# Mutating a minibinder against a Bacillaceae replication-relaxation family protein

The starting design was a 63-residue minibinder that sat against a replication-relaxation family protein from Bacillaceae, pairing with one of its strands.

Target sequence: MNLSERQERILLSLKKLDFLNRDQLSTIHRLGTKRNTNRVIKDLSTYLSSFREDDKSTIYFLNKEGREYVNSNKERKKNKFVNHVIMRNDFYIHAKFPHDWRNEMKITDSEETVICDAWFKSDGKYHFLEVDSL

Starting binder: EEDVVVYKKINYDGNPSDIVEISVTEETLKKVKNPKDKKLIRILIRLAEKGLITPDILFKEIQ

The binder's first strand made backbone hydrogen bonds along the target from Tyr126 to Asp132. Helix 2 laid Leu40, Ile43 and Leu44 over the target's Val114 and Phe128, while Lys36, Arg42 and Arg46 formed salt bridges to nearby carboxylates. Helix 3 covered the target's Met105, Trp119 and Tyr126.

All structures and effects on binding were computed rather than measured. Each mutant was built on and compared with the current lead, initially this design.

## 1. Lys50 to Arg, Phe59 to Trp

Lys50 was changed to Arg and Phe59 to Trp, with essentially no change in predicted binding. Trp59 lost the phenylalanine's packing on the target's Met105 and Trp119, position 50 remained peripheral, and binder Leu47 picked up target Asp109. Neither mutation was kept.

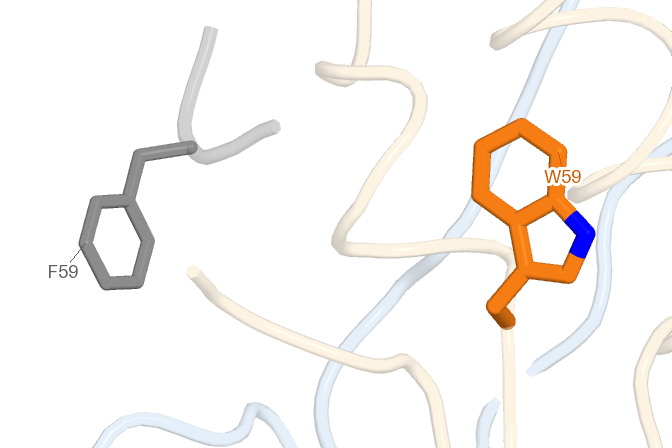
Phe59 to Trp, with the old side chain gray and the new orange; target residues, blue elsewhere, are too distant to draw. The close-ups each come from a single predicted structure, whose polar contacts are dashed; the text goes by what most predictions agree on, which may be fewer bonds.

## 2. Asn11 to Ile

Asn11 to Ile gave a mutant predicted to bind better. The asparagine had only grazed the target, whereas isoleucine packed against its Met87 and made backbone hydrogen bonds with its Asp132 and Leu134. A β-branched residue probably steadied the strand's end. This became the current lead.

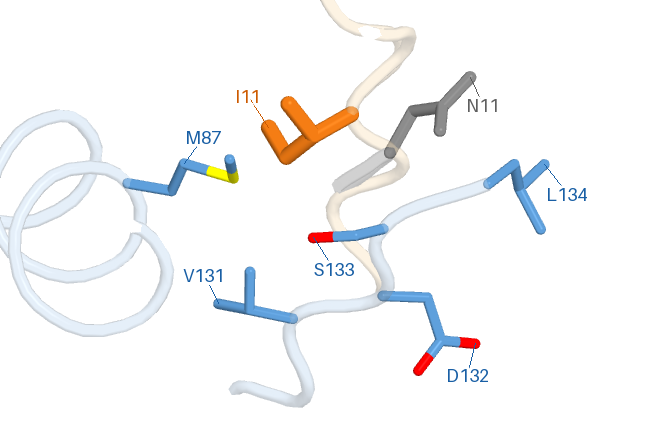
Asn11 to Ile, beside target Met87, Asp132 and Leu134.

## 3. Ile11 to Asn, Lys36 to Leu

With Ile11 to Asn and Lys36 to Leu, modelled binding appeared far weaker. The mutant could not be placed reliably and was dropped. The reversion undid the previous gain, and leucine could not replace Lys36's salt bridges to target Asp117 and Glu130, so both may have contributed.

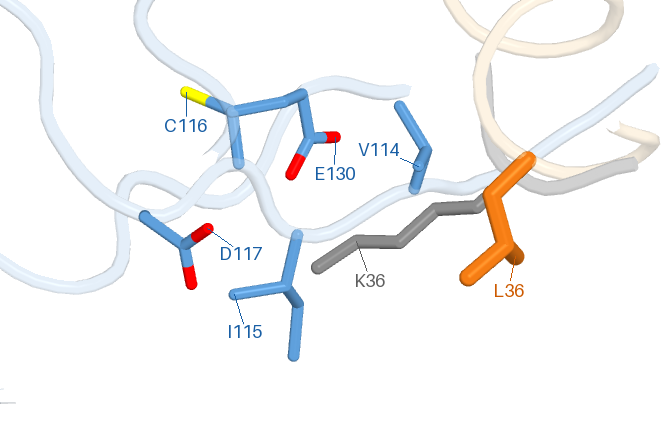
Lys36 to Leu, near target Val114, Asp117 and Glu130.

## 4. Lys39 to Glu

Predicted binding by the Lys39 to Glu mutant trailed the current lead's. Lysine had rested on target Glu112 and Val114. Glutamate kept the valine contact but brought its negative charge beside Glu112, a likely repulsion. Lys39 stayed.

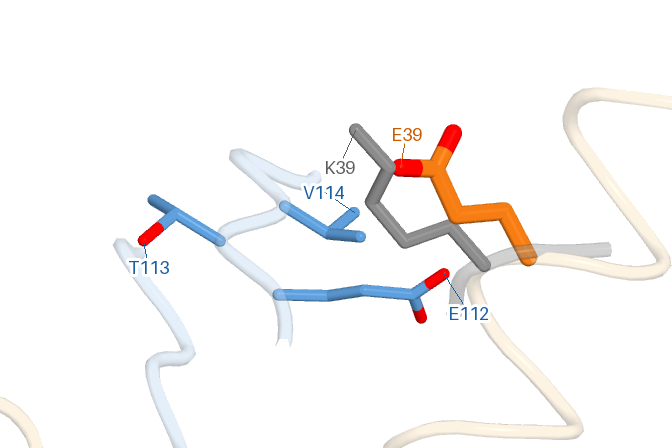
Lys39 to Glu, facing target Glu112, Thr113 and Val114.

## 5. Glu1 to Ser, Gln63 to Glu

After Glu1 to Ser and Gln63 to Glu, computed affinity was roughly maintained. The first residue had no lasting contact either way, and the last gave up only a brush with target Arg102. Neither mutation was retained.

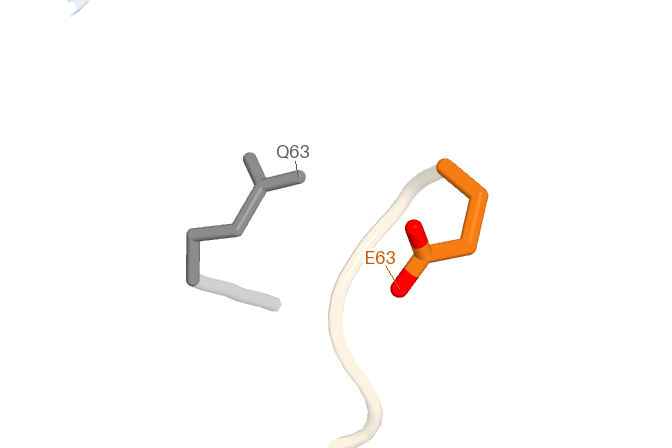
Gln63 to Glu, with no target residue near enough to draw.

## 6. Asp13 to Leu

Asp13 to Leu yielded a looser predicted binder and was discarded. Both versions of this loop residue merely skimmed target Leu134, so the contacts did not explain the loss.

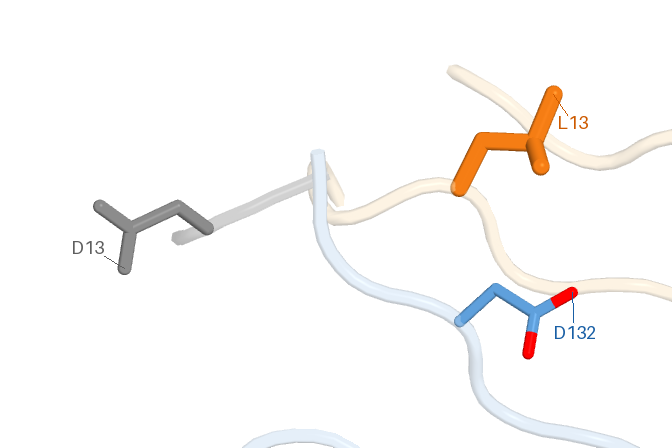
Asp13 to Leu, near target Asp132.

## 7. Arg42 to Leu

Arg42 was changed to Leu, and predicted binding declined. A salt bridge to target Glu112 gave way to a glancing contact, again suggesting that this carboxylate favored positive neighbors. Arg42 stayed.

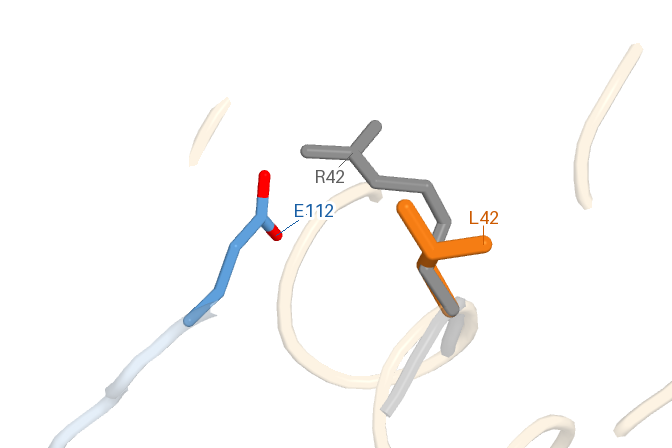
Arg42 to Leu, opposite target Glu112.

## 8. Tyr7 to Met, Phe59 to Asp

The mutant carrying Tyr7 to Met and Phe59 to Asp was expected to bind about the same. Methionine kept the tyrosine's backbone pairing and its packing on target Phe91 and His127, adding Leu129. Asp59 traded packing on target Arg102, Met105 and Trp119 for a salt bridge to Arg102. The effects may have been small or may have cancelled, and neither mutation was kept.

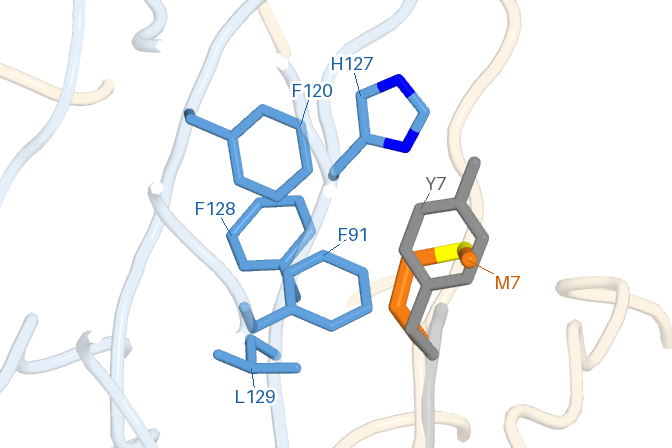
Tyr7 to Met, among target Phe91, His127 and Leu129.

## 9. Leu40 to Gln, Glu61 to Leu

Leu40 to Gln with Glu61 to Leu appeared to bind far less strongly in the prediction. Position 61 made no stable contact before or after, so suspicion fell on Gln40, a polar amide against the target's hydrophobic Val114 and Phe128. Binder Lys36 also lost its packing and its hydrogen bond to the backbone of target Ile115. The pair was dropped.

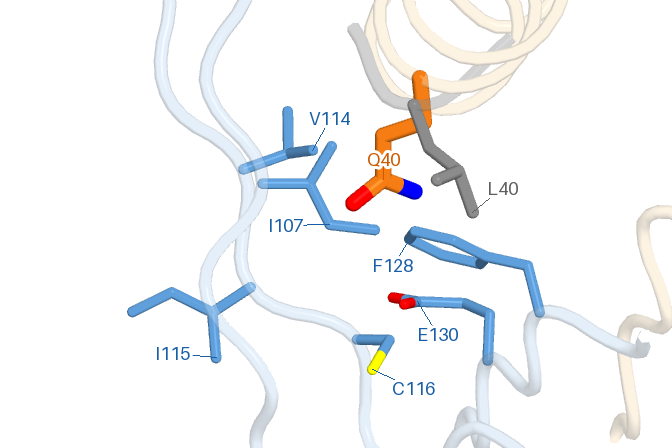
Leu40 to Gln, over target Val114, Phe128 and Glu130.

## 10. Glu2 to Gln, Lys39 to Tyr

With Glu2 to Gln and Lys39 to Tyr, computed binding fell behind the current lead's. Position 2 stayed off the interface. Tyr39 touched target Glu112 but no longer Val114 and, like glutamate earlier, removed a positive charge, a plausible shared cause. The lead stood.

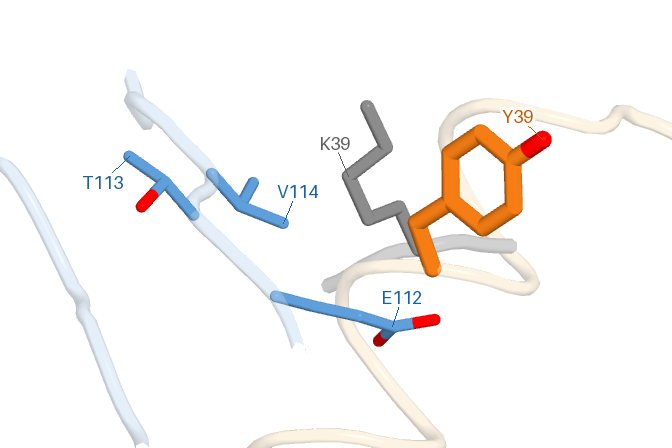
Lys39 to Tyr, beside target Glu112, Thr113 and Val114.

## 11. Glu61 to Gln, Ile62 to Asn

On mutating Glu61 to Gln and Ile62 to Asn, predicted affinity increased. Position 61, previously unengaged, now hydrogen-bonded to the backbone of target Thr108. Asn62 preserved the packing on target Met105 and added a bond to the backbone of neighboring Lys106. Amides suit exposed peptide groups because they both donate and accept hydrogen bonds. Both mutations entered the current lead.

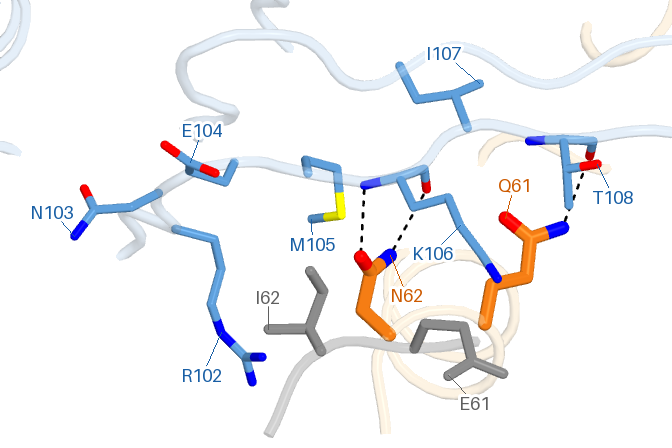
Glu61 to Gln and Ile62 to Asn, along target Met105, Lys106 and Thr108.

## 12. Tyr7 to Trp, Lys9 to Tyr

Tyr7 to Trp and Lys9 to Tyr together yielded a tighter predicted binder. Tyr7 had lain on target Phe128 and Glu130 in the latest lead; Trp7 nestled against Phe91, Phe120 and His127, hydrogen-bonding to the histidine. Tyr9 exchanged a salt bridge with target Asp132 for packing on Met87, Asp90, Phe91 and Val131.

The backbone pairing changed too, suggesting a strand register that presented both rings to a largely hydrophobic patch. Their contributions could not be separated, and both were carried forward.

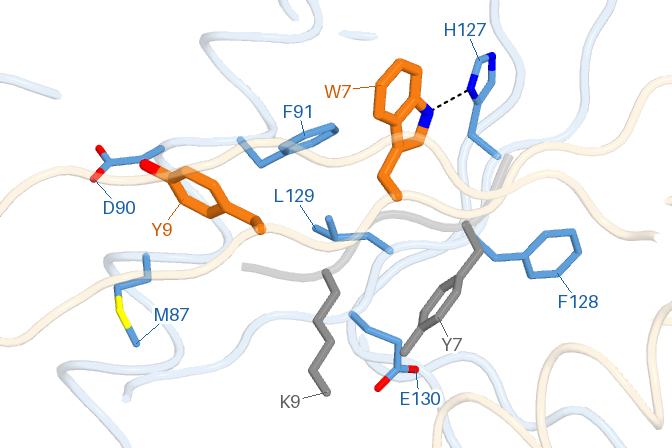
Tyr7 to Trp and Lys9 to Tyr, near target Met87, Asp90, Phe91 and His127.

## 13. Asn62 to Ile

Asn62 was changed back to Ile, and predicted binding declined sharply. Isoleucine still touched target Met105 but lost the packing and hydrogen bond at Lys106. This isolated Asn62 as important in the current lead, probably through its amide, and it stayed.

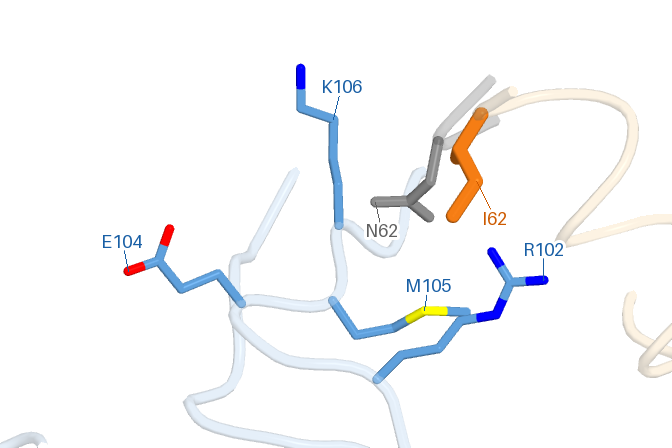
Asn62 to Ile, beside target Met105 and Lys106.

## 14. Asp13 to Phe

Asp13 to Phe gave a mutant predicted to bind far worse. A backbone hydrogen bond to target Leu134 was replaced by packing on Asp132 and Leu134, and the binder shifted, losing contacts from its Asp3 and Val4. Taken with the leucine result, this suggested a loop ill-suited to large hydrophobic residues. Asp13 remained.

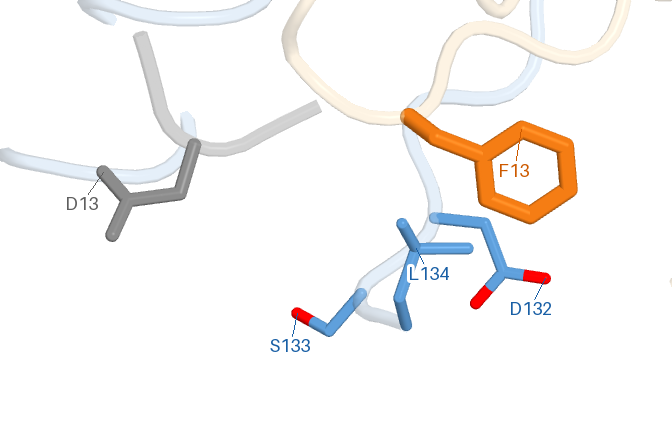
Asp13 to Phe, near target Asp132, Ser133 and Leu134.

## 15. Leu44 to Glu, Gln61 to Ile

With Leu44 to Glu and Gln61 to Ile, modelled binding seemed far weaker, and no trustworthy pose emerged. One mutation put a charge where leucine had covered target Phe128; the other removed the amide bonded to target Thr108. Either could have been responsible, and both were discarded.

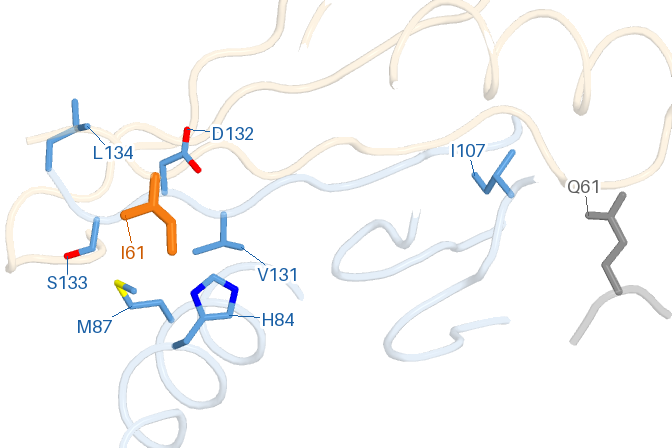
Gln61 to Ile, overlaid on the earlier pose, with target residues including Met87, Ile107 and Asp132.

## 16. Lys36 to Trp, Leu44 to Phe

Predicted binding with Lys36 to Trp and Leu44 to Phe lagged far behind the current lead's. Phe44 kept target Phe128 and added Ile107, but Trp36 forfeited the salt bridge to target Glu130 and the hydrogen bond to Ile115. Losing the lysine looked the likelier cause, though it was never tested alone. Neither mutation was kept.

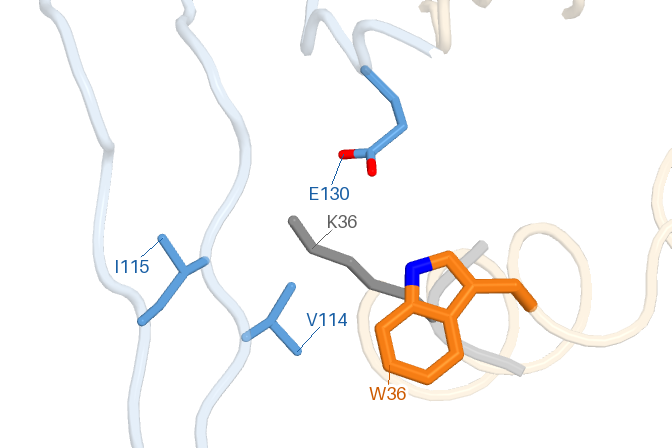
Lys36 to Trp, near target Val114, Ile115 and Glu130.

## 17. Lys8 to Arg

The Lys8 to Arg mutant's computed affinity decreased steeply. Lysine had formed a salt bridge with target Asp132. Arginine instead paired its backbone with target Tyr126 and Phe128, near the like charge of Lys125. The strand had apparently slipped despite the conserved charge, and Lys8 stayed.

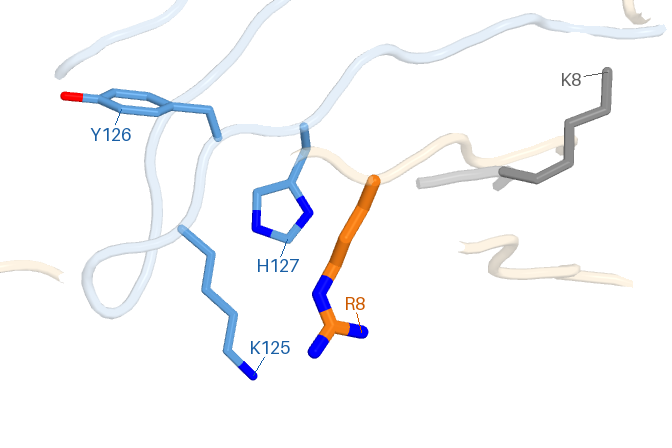
Lys8 to Arg, beside target Lys125, Tyr126 and His127.

## 18. Lys8 to Tyr

Lys8 to Tyr yielded a far looser predicted binder and was dropped. Tyrosine also abandoned target Asp132, settling on His127 and pairing with the backbone of Phe128. Two different replacements moving similarly suggested that lysine helped hold the register.

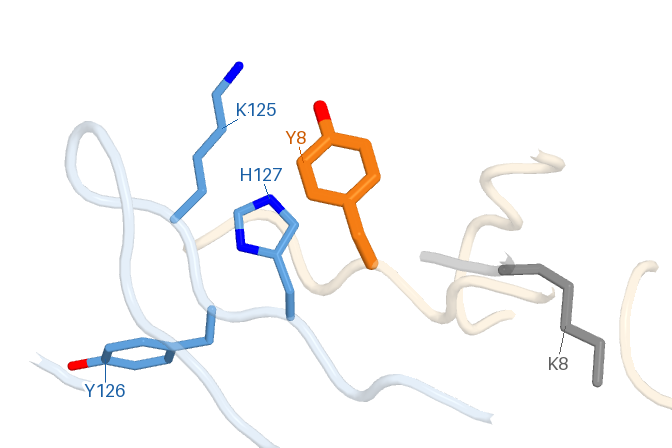
Lys8 to Tyr, beside target Lys125, Tyr126 and His127.

## 19. Pro55 to Glu

Pro55 was changed to Glu, and predicted binding improved. Glutamate retained the packing on target Trp119 and Tyr126, added a salt bridge to Lys121, and hydrogen-bonded to Tyr126 through its own backbone. Proline has neither a charge nor a backbone NH, which may explain the gain. The mutation was kept.

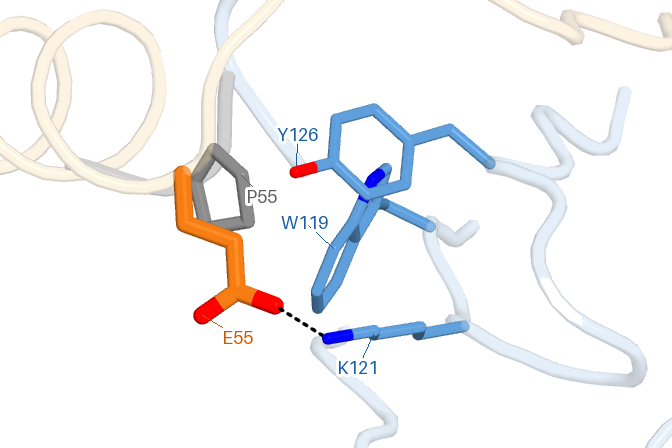
Pro55 to Glu, among target Trp119, Lys121 and Tyr126.

## The final design and what the target favors

The best design combined Asn11 to Ile, Glu61 to Gln, Ile62 to Asn, Tyr7 to Trp, Lys9 to Tyr and Pro55 to Glu. It was predicted to bind far better than the start, with a confidently modelled interface.

Final binder: EEDVVVWKYIIYDGNPSDIVEISVTEETLKKVKNPKDKKLIRILIRLAEKGLITEDILFKQNQ

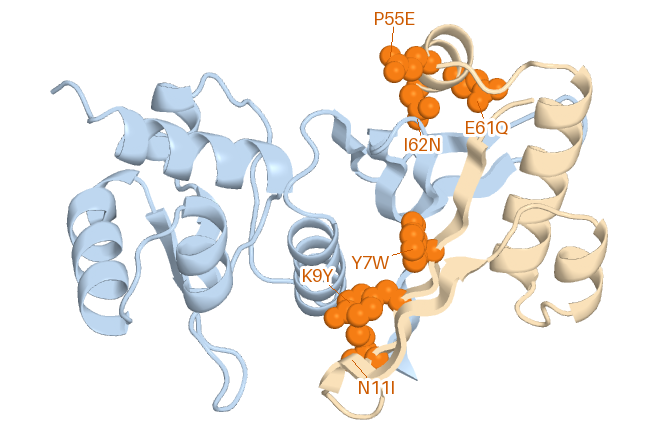
The final complex, with the target pale blue, the binder pale orange and side chains differing from the start as orange spheres.

The predictions favored a binder strand paired along the target from Tyr126 to Leu134. Aromatic residues at 7 and 9, introduced together, faced the patch around target Phe91, Ile11 covered target Met87, and lysine specifically suited position 8, opposite target Asp132.

On helix 2, they favored hydrophobic residues at 40 and 44, bordered by positive charges at 36, 39 and 42 facing target Glu130 and Glu112, although the evidence for 36, 40 and 44 came only from double mutants. On helix 3, they favored glutamate at 55 beside target Lys121, and an amide reaching the target backbone from 62 and perhaps 61. Position 59 and the termini seemed tolerant.

The predictions argued against removing those positive charges from helix 2, making its hydrophobic face polar, putting large hydrophobic residues at 13, or replacing Lys8, even with arginine.